# Tuning a nanobody against a PadR family regulator

The target is a PadR family transcriptional regulator from a Gemmatimonadota bacterium, and the binder is a nanobody.

Target sequence: MGKYLLGEFEHLVLLTIIRLGDSAYGVSITNDLTAQTGKEVAQAATYLTLRRLEEKGWITGSAGEATAKRGGRVKRYYRITHAGLARVKESRDTLLSMWSGIGEQLS

Starting nanobody: QVQLVESGGGLVQAGGSLRLSCAASGRTSRIQAMAWFRQAPGKEREFVAAVRRRGSTDYADSVKGRFTISRDNAKNTVFLQMNSLKPEDTAVYYCAAILLNLTTIGVEDVDYWGQGTQVTVSS

Structure prediction before any mutation:
């Protein structure tokens, strides 16, 4: 289980959940991804990834309060689990290790 | 930098009540949860209760129904109301601030600790 690296988009989604803290839900995650990467991010890709991450036990979702009096939908807020945090840190450390020593070759 | 200052500890008879306070100061805007932990002599520090920025609360099973954590909306102050105290509740109680919005909170997740306040429950 710990031998698999995060996919690039999975990694970005997890970082966004960390960044957003108690404000991480589908739309806010998509908007932050777009703002931080400068690339248009499809809402459907975000939702599929969130479902996958939750199935893996790396995040948990819970219903929040509705935002509108009538017709408002209950937002599903996400938190990172210790397993998810460990995967983010492992992926970060692996990437940093692989970057180490190649700065001269890329300069 | 966050500073946490506890108050309200003391000596109380079994069955009695105490209310602990914790004031947070400094760069508090990033705090996602505030919590109480406790440490009895010779034991590891253990989770007691947490309140999250959005208001949800969590409790250790050993204190459920007896302890209530709450937060002052206007201040960065957290309270622990401890009722029906038992000698087993005797410990140093520590306020904690956590910067990550984690599904569960343990001792290893704490970013800032207070200095602690002694609670002693006599029989």
């Amino acid at each position: 289980m710990g031998k698999y690296l995060l996919g690039e988009f999975e990694h970005l989604v997890l970082l966004t959940i960390i960044r957003l803290g108690d404000s991480a839900y589908g739309v806010s995650i998509t908007n932050d991804l777009t703002a931080q990467t400068g690339k248009e991010v499809a809402q459907a890709a975000t939702y599929l990834t969130l479902r996958r991450l939750e199935e893996k036990g790396w995040i948990t979702g819970s219903a929040g309060e509705a935002t509108a009096k009538r017709g408002g939908r209950v937002k599903r807020y996400y938190r990172i689990t210790h397993a998810g945090l460990a995967r983010v840190k492992e992926s970060r450390d692996t990437l940093l290790s692989m970057w180490s020593g190649i700065g001269e070759q890329l300069s | 930098q966050v500073q946490l200052v506890e108050s309200g500890g003391g000596l109380v008879q079994a069955g009695g009540s105490l209310r602990l306070s914790c004031a947070a100061s400094g760069r508090t805007s990033r705090i996602q949860a505030m919590a109480w932990f406790r440490q009895a002599p010779g034991k590891e520090r253990e989770f007691v209760a947490a309140v999250r920025r959005r208001g949800s609360t969590d409790y250790a099973d050993s204190v459920k129904g007896r302890f209530t954590i709450s937060r002052d909306n206007a201040k960065n102050t957290v309270f622990l109301q401890m009722n029906s105290l038992k000698p087993e509740d005797t410990a140093v109680y520590y306020c904690a601030a956590i910067l990550l919005n984690l599904t569960t909170i343990g001792v290893e997740d704490v970013d800032y600790w207070g200095q602690g306040t002694q609670v002693t429950v006599s029989s």

The target's site combines helix residues Ile18, His82 and Leu85, strand residues Thr60 and Tyr77 to Ile80, and loop residues Gly21, Asp22 and Thr81. Numbering is sequential along each chain, with no antibody scheme applied. All structures and binding effects here come from calculation, not experiment.

Each round mutates the incumbent, the best nanobody so far, beginning with the starting sequence.

## Round 1: Arg53→Met/Thr103→Phe

Problem: Is Arg53→Met/Thr103→Phe a predicted gain, loss or wash?

Solution: A loss. In CDR2, neutral Met53 touches target Asp22 but cannot keep arginine's salt bridge. In CDR3, Phe103 retains a backbone hydrogen bond with target Ile80 while giving up threonine's hydrogen bond to Thr60 and contact with Thr81. The ring may be too bulky here.

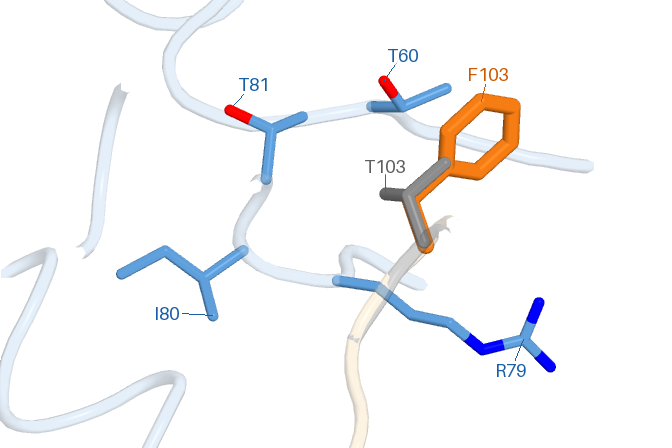
Thr103→Phe, with the old side chain gray, the new one orange, and target Thr60, Arg79, Ile80 and Thr81 blue. Here and below, any dashes link polar atoms that lie close in one sampled model; the text follows the consensus of the predictions, so the two can differ.

## Round 2: Ser56→Gln/Asn101→Gly/Glu108→Asp

Problem: Should we expect Ser56→Gln/Asn101→Gly/Glu108→Asp to boost binding?

Solution: No, expect a steep decline. No reliable pose emerges. In the incumbent, CDR2's Ser56 hydrogen-bonds to target Arg79, while in CDR3 Asn101 bonds to the Gly21 backbone and Glu108 grazes His82. Glycine removes a side chain and loosens the loop, which may contribute.

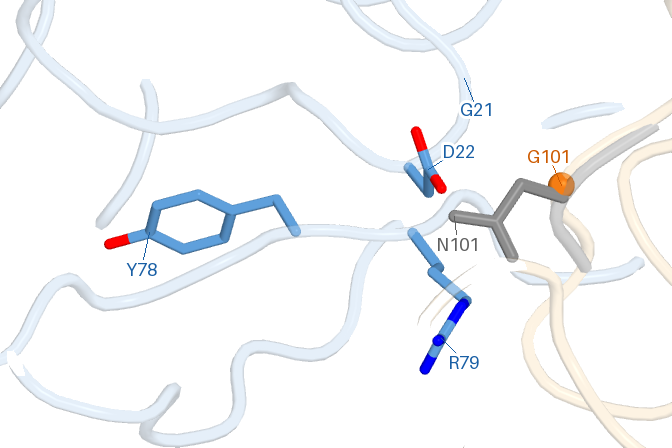
Asn101→Gly beside target Gly21, Asp22, Tyr78 and Arg79.

## Round 3: Arg52→Glu/Leu102→Ile/Asp109→Ile

Problem: Does Arg52→Glu/Leu102→Ile/Asp109→Ile undermine the incumbent's modelled binding?

Solution: Yes, severely, and the placement becomes uncertain. Glutamate might seem a better neighbor for target Arg79 than CDR2's like-charged Arg52. In CDR3, however, Ile102 reshapes a side chain resting on target Ile80, and Ile109 cannot reproduce aspartate's hydrogen bond to His82.

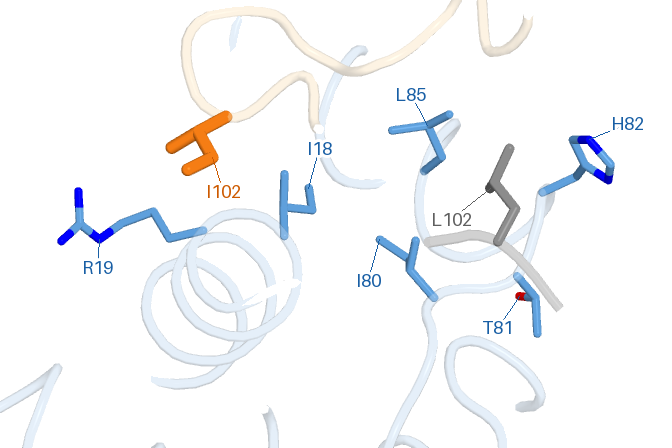
Leu102→Ile, overlaid on the earlier design's pose, near target Ile18, Ile80, Thr81, His82 and Leu85.

## Round 4: Leu100→Ile/Leu102→Met/Thr103→Ala

Problem: Does the Leu100→Ile/Leu102→Met/Thr103→Ala variant lose predicted affinity?

Solution: No, it gains, and becomes the incumbent. CDR3's Ile100 keeps leucine's contact with target Leu85. Flexible Met102 reaches beyond Ile80 to Thr81, His82 and Leu85, while Ala103 loses the Thr60 hydrogen bond but keeps its backbone pairing with Ile80. Broader packing may outweigh the lost polar contacts, including binder Arg53's salt bridge, though no mutation can be credited alone.

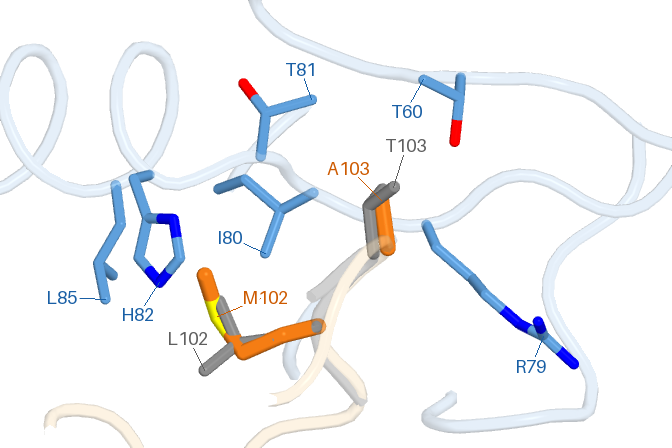
Thr103→Ala and Leu102→Met with target Thr60, Arg79 to His82, and Leu85.

## Round 5: Arg52→Phe/Ala103→Ile

Problem: For predicted binding, is Arg52→Phe/Ala103→Ile an upgrade or a downgrade?

Solution: A downgrade. Phe52 removes the like charge beside target Arg79 but hardly reaches it, and binder Ser56 loses its hydrogen bond there. Ile103 lacks alanine's contacts with target Thr60 and Arg79, suggesting again that bulk sits poorly against this strand.

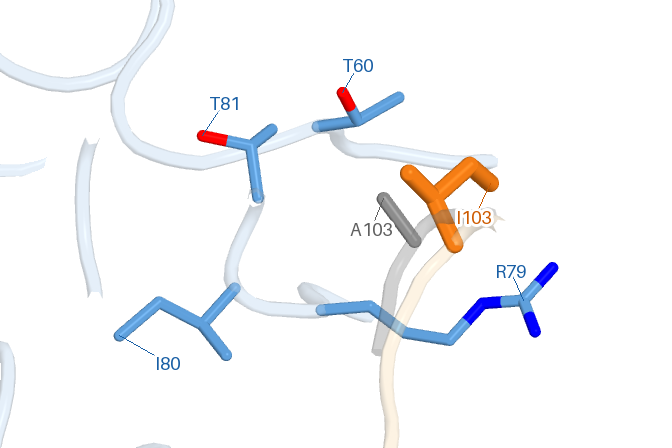
Ala103→Ile beside target Thr60, Arg79, Ile80 and Thr81.

## Round 6: Asn101→His/Glu108→His

Problem: Classify Asn101→His/Glu108→His as affinity-enhancing, affinity-reducing or neutral in the model.

Solution: Strongly affinity-reducing, with no dependable pose. The incumbent's Asn101 nestles among target Gly21, Asp22 and Arg79, bonding to Asp22, while its Glu108 bonds to His82. Histidine can hydrogen-bond too, but its ring may not suit either geometry.

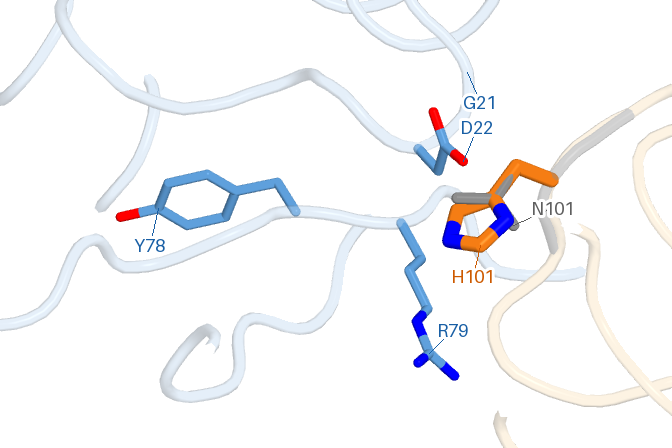
Asn101→His near target Gly21, Asp22, Tyr78 and Arg79.

## Round 7: Arg52→Thr/Arg53→His/Ile100→Val

Problem: Does Arg52→Thr/Arg53→His/Ile100→Val compute as a gain, a loss or a wash?

Solution: A large loss. Thr52 leaves target Arg79 to hydrogen-bond with Asp22, which His53, like the arginine before it, only brushes. Shorter Val100 trades target Leu85 for Ile18. Binder Gln32, in CDR1, and Asn101 both lose their bonds to Asp22, so the new contacts appear to be poor compensation.

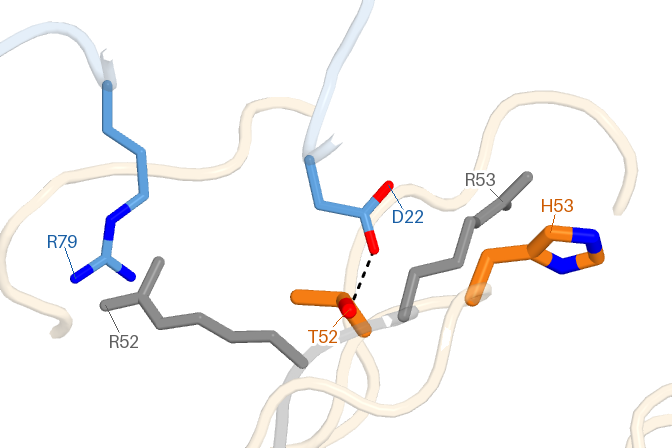
Arg52→Thr and Arg53→His with target Asp22 and Arg79.

## Round 8: Arg52→Lys/Arg53→Val

Problem: Is Arg52→Lys/Arg53→Val likely to boost binding?

Solution: No, a sharp decline is predicted, without a credible pose. Lysine keeps the positive charge that faces target Arg79 but lacks arginine's flat stacking surface. Valine removes a positive charge near target Asp22. Arg53 makes little contact in this incumbent, so the contacts do not readily explain so large a drop.

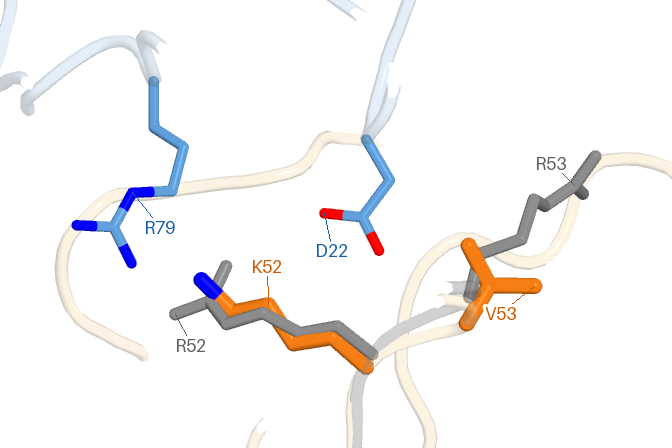
Arg52→Lys and Arg53→Val near target Asp22 and Arg79.

## Round 9: Arg52→His/Glu108→Asp

Problem: Is Arg52→His/Glu108→Asp predicted to undermine what the incumbent does well?

Solution: Yes, badly. His52 replaces a like-charge pairing with a hydrogen bond to target Arg79, which looks helpful. But shorter Asp108 loses glutamate's hold on target His82, binder Asn101 loses its bond to Asp22, and Ala103 leaves Thr60. These scattered losses may outweigh the new bond.

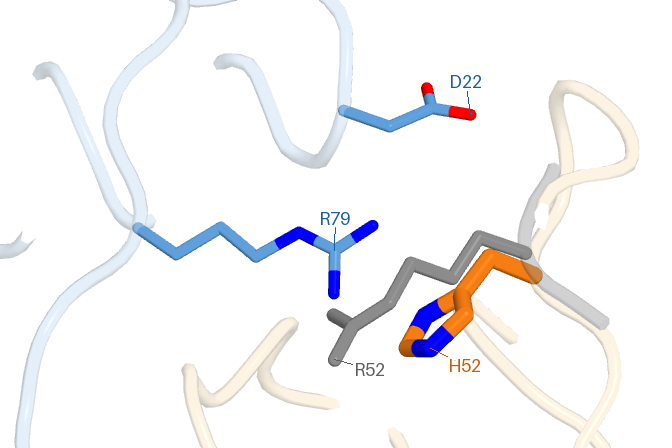
Arg52→His beside target Asp22 and Arg79.

## Round 10: Gln32→Lys/Arg52→Pro/Ser56→Tyr

Problem: Does Gln32→Lys/Arg52→Pro/Ser56→Tyr cost predicted affinity?

Solution: Yes, a great deal, and the model cannot settle on a pose. The mutations replace Gln32, which bonds to the target's Asp22 backbone, and both Arg52 and Ser56, which meet Arg79. Proline may distort CDR2, and tyrosine needs far more room than serine.

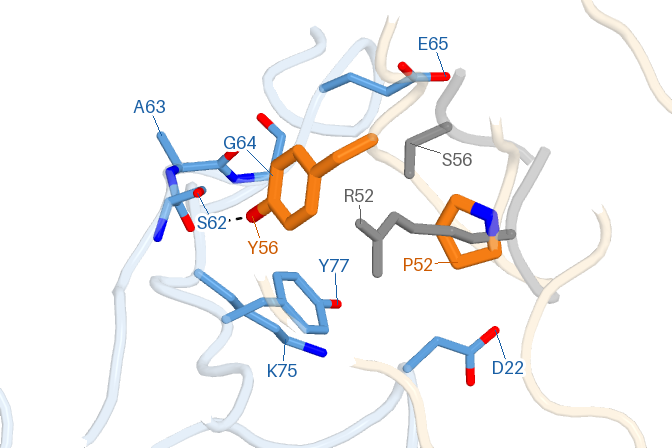
Ser56→Tyr and Arg52→Pro near target Asp22, Ser62 to Glu65, Lys75 and Tyr77.

## Round 11: Asn101→Gln/Met102→Tyr

Problem: Is Asn101→Gln/Met102→Tyr a modelled upgrade or downgrade?

Solution: A major downgrade, with no trustworthy placement. Glutamine keeps the amide that bonds to target Asp22 but holds it farther out. Tyrosine puts a rigid ring where methionine bends along target Ile80, Thr81, His82 and Leu85. Either could spoil a close fit.

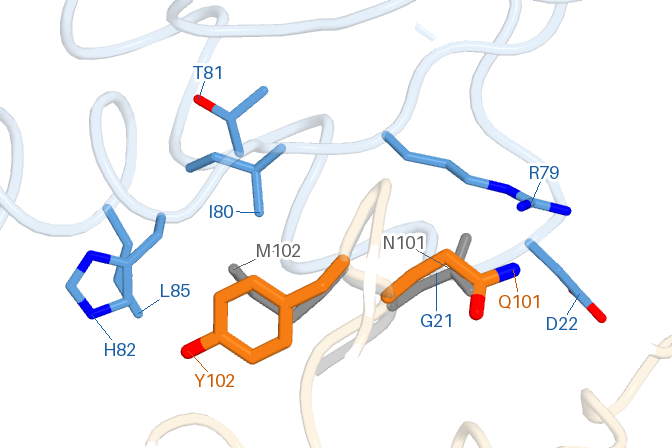
Asn101→Gln and Met102→Tyr with target Gly21, Asp22, Arg79 to His82, and Leu85.

## Round 12: Arg52→Tyr/Asp109→His

Problem: Classify the predicted effect of Arg52→Tyr/Asp109→His: affinity-enhancing, affinity-reducing or neutral?

Solution: Affinity-enhancing, and both mutations carry forward. Tyr52 lies against target Arg79 without charge repulsion, and His109 preserves aspartate's hydrogen bond and packing with His82. Binder Arg53 regains its salt bridge to Asp22, while Asn101 switches its bond from Asp22 to the Gly21 backbone. Charge relief is a plausible cause, but the two mutations are not tested separately.

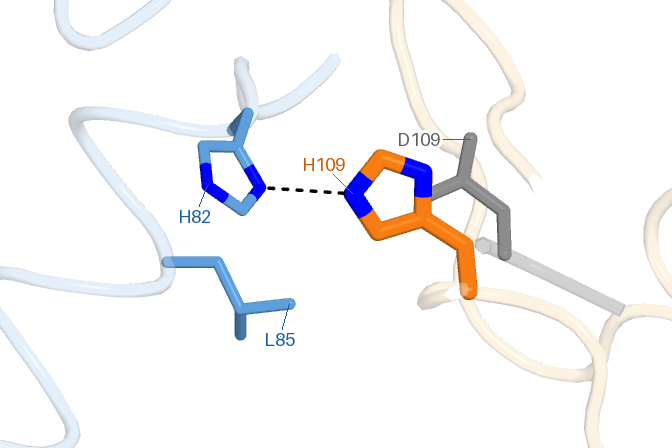
Asp109→His beside target His82 and Leu85.

## Round 13: Ser56→Thr/Ile100→Val

Problem: Gain, loss or wash: what is predicted for Ser56→Thr/Ile100→Val?

Solution: A loss. Thr56 keeps a hydroxyl yet loses serine's hydrogen bond to target Arg79. Val100, a carbon smaller than isoleucine, leaves target Leu85 and only skims Ile80. Even conservative swaps can apparently remove useful contacts.

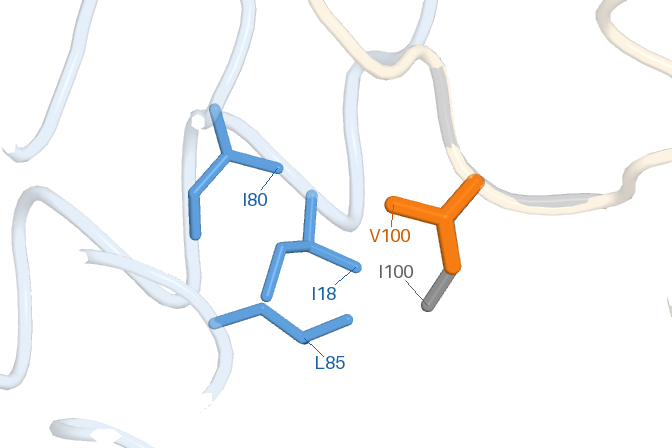
Ile100→Val among target Ile18, Ile80 and Leu85.

## Round 14: Arg54→Ala/Ser56→Asp/Asn101→His

Problem: Should we expect tighter binding from Arg54→Ala/Ser56→Asp/Asn101→His?

Solution: No, expect much weaker binding. In CDR2, Ala54 gives up arginine's bond to the target's Asp22 backbone and its packing on Tyr77. His101 still bonds to target Arg79 but loses asparagine's bond to Gly21 and backbone pairing with Ile80. Asp56 turns a hydrogen bond with Arg79 into a salt bridge, seemingly too little to compensate.

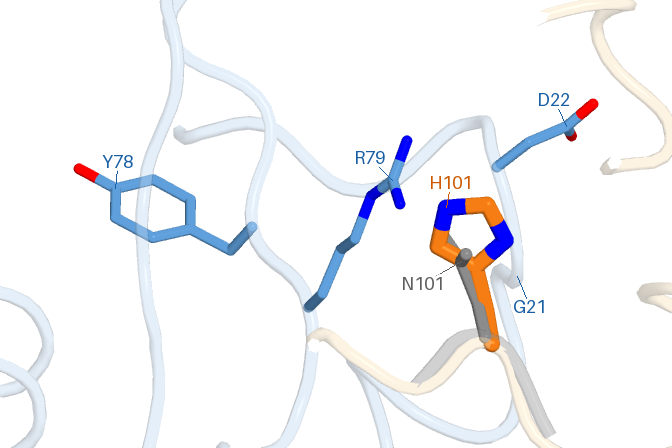
Asn101→His with target Gly21, Asp22, Tyr78 and Arg79.

## Round 15: Ser29→Asp/Ser56→Asp

Problem: In the model, does Ser29→Asp/Ser56→Asp undermine the incumbent's hold on the target?

Solution: No, it builds on it and becomes the incumbent. Asp56 again replaces serine's hydrogen bond with a salt bridge to target Arg79, now with binder Arg54 and Asn101 intact. CDR1 position 29 makes no lasting contact before or after, so the salt bridge is the likelier cause, though Asp29 could act indirectly.

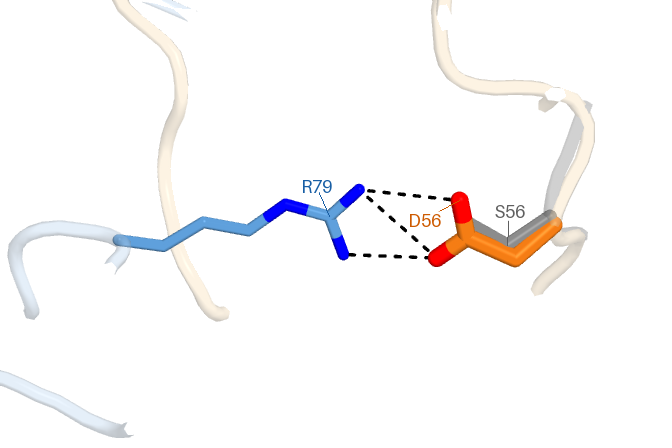
Ser56→Asp facing target Arg79.

## Round 16: Arg53→Asn/Asn101→Arg

Problem: Is the Arg53→Asn/Asn101→Arg variant expected to lose affinity?

Solution: Yes, heavily. Asn53 exchanges the salt bridge to target Asp22 for a backbone hydrogen bond. Arg101 takes over that bridge but brings positive charge beside Arg79 and loses the bonds to Gly21, Arg79 and Ile80. Binder Gln32 and Tyr52 also lose their contacts, suggesting wider disruption.

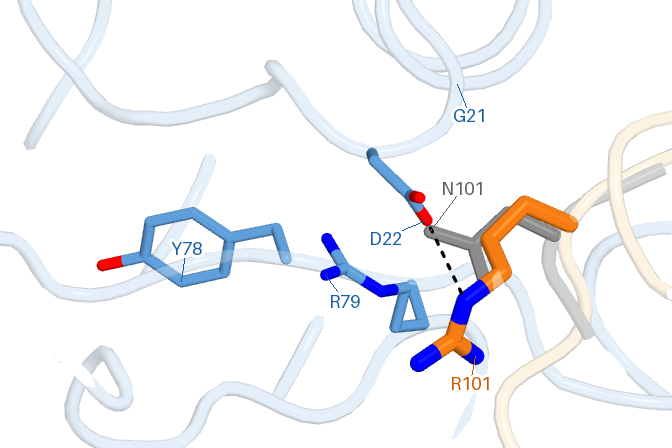
Asn101→Arg among target Gly21, Asp22, Tyr78 and Arg79.

## Round 17: Asn101→Lys/Met102→Leu

Problem: Upgrade or downgrade: how is Asn101→Lys/Met102→Leu predicted to bind?

Solution: A severe downgrade, with the pose unresolved. Lysine puts a long, positive side chain where asparagine bonds to target Gly21 and Arg79. Leucine replaces methionine's reach across Ile80, Thr81 and Leu85, but the starting nanobody accommodates it, making Lys101 the stronger suspect.

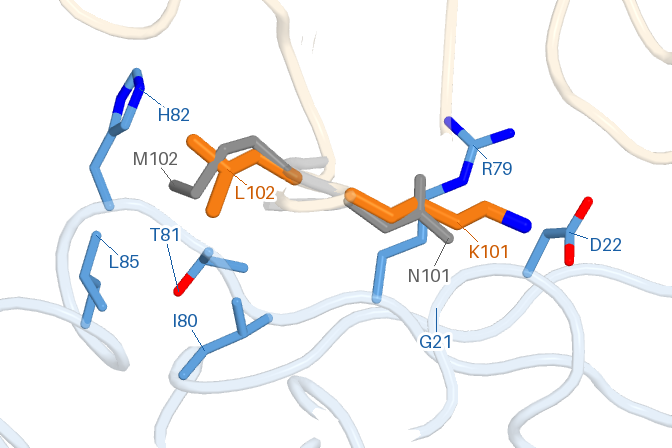
Asn101→Lys and Met102→Leu near target Gly21, Asp22, Arg79 to His82, and Leu85.

## Round 18: Asp56→Ser/Glu108→Asp

Problem: Does the model class Asp56→Ser/Glu108→Asp as affinity-enhancing, affinity-reducing or neutral?

Solution: Affinity-reducing. Ser56 returns the salt bridge with target Arg79 to an ordinary hydrogen bond, and Asp108 scarcely reaches His82, where glutamate packs. Charge at 56 and length at 108 may both matter.

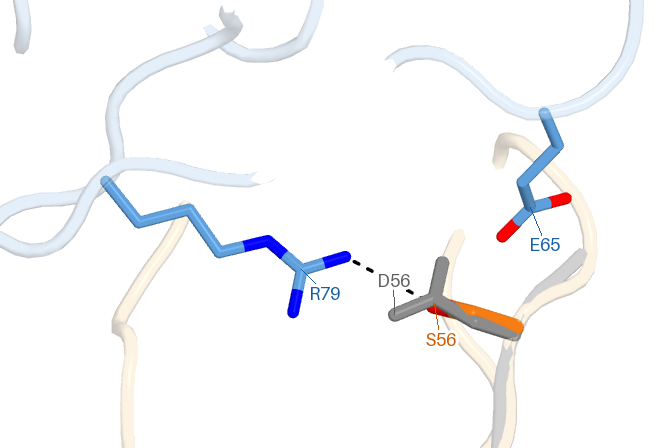
Asp56→Ser near target Glu65 and Arg79.

## Round 19: Tyr52→Trp/Arg53→Lys

Problem: Is Tyr52→Trp/Arg53→Lys a computed gain, loss or wash?

Solution: A wash, so the incumbent stays. Trp52 rests against target Arg79 as tyrosine does, and Lys53 touches Asp22 without arginine's salt bridge. Both swaps may be tolerated, or their effects may cancel.

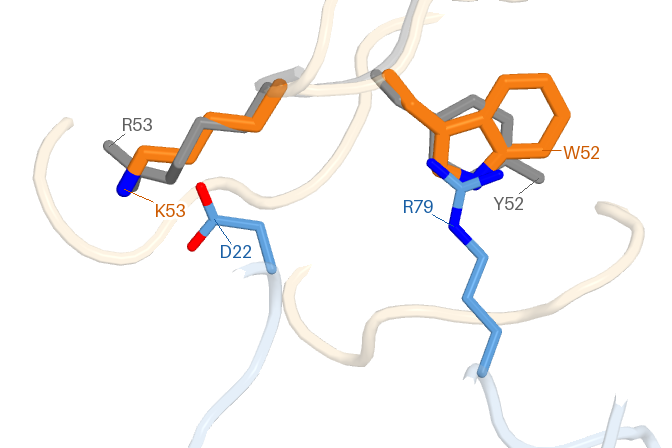
Arg53→Lys and Tyr52→Trp with target Asp22 and Arg79.

## The resulting nanobody

The best design comes from round 15 and carries Ser29→Asp/Arg52→Tyr/Ser56→Asp/Leu100→Ile/Leu102→Met/Thr103→Ala/Asp109→His. It is predicted to bind far better than the start, with a confidently modelled interface.

Final sequence: QVQLVESGGGLVQAGGSLRLSCAASGRTDRIQAMAWFRQAPGKEREFVAAVYRRGDTDYADSVKGRFTISRDNAKNTVFLQMNSLKPEDTAVYYCAAILINMATIGVEHVDYWGQGTQVTVSS

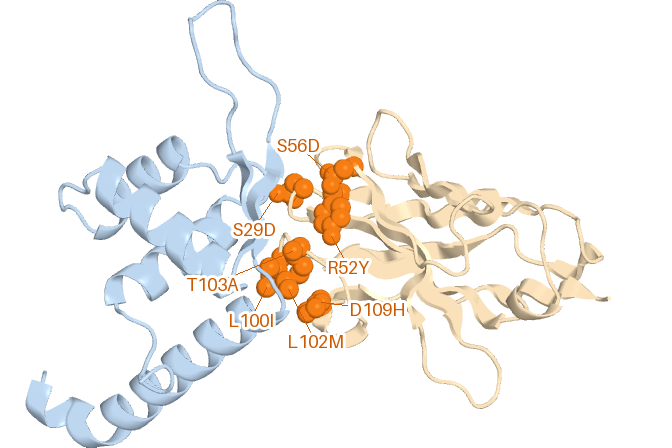
The whole final complex, with the target pale blue, the binder pale orange, and side chains that differ from the start as orange spheres.

## What this target wants

Around target Arg79, the predictions favor an acidic Asp56 and a large aromatic at binder position 52, tyrosine or perhaps tryptophan. At the target's Gly21–Asp22 loop, they favor keeping Gln32 and Arg54 for backbone hydrogen bonds, with a positive residue at 53.

In CDR3, they favor compact, polar Asn101, which links target Gly21, Arg79 and Ile80. Every variant replacing it fares far worse, although each carries other mutations too. Hydrophobic Ile100 and Met102 cover target Leu85 and Ile80, small Ala103 pairs its backbone with Ile80, and Glu108 and His109 meet His82.

The predictions disfavor bulk at 103, shorter side chains at 100 and 108, and added positive charge beside target Arg79. Because the mutations come in groups, these preferences remain inferences about each position.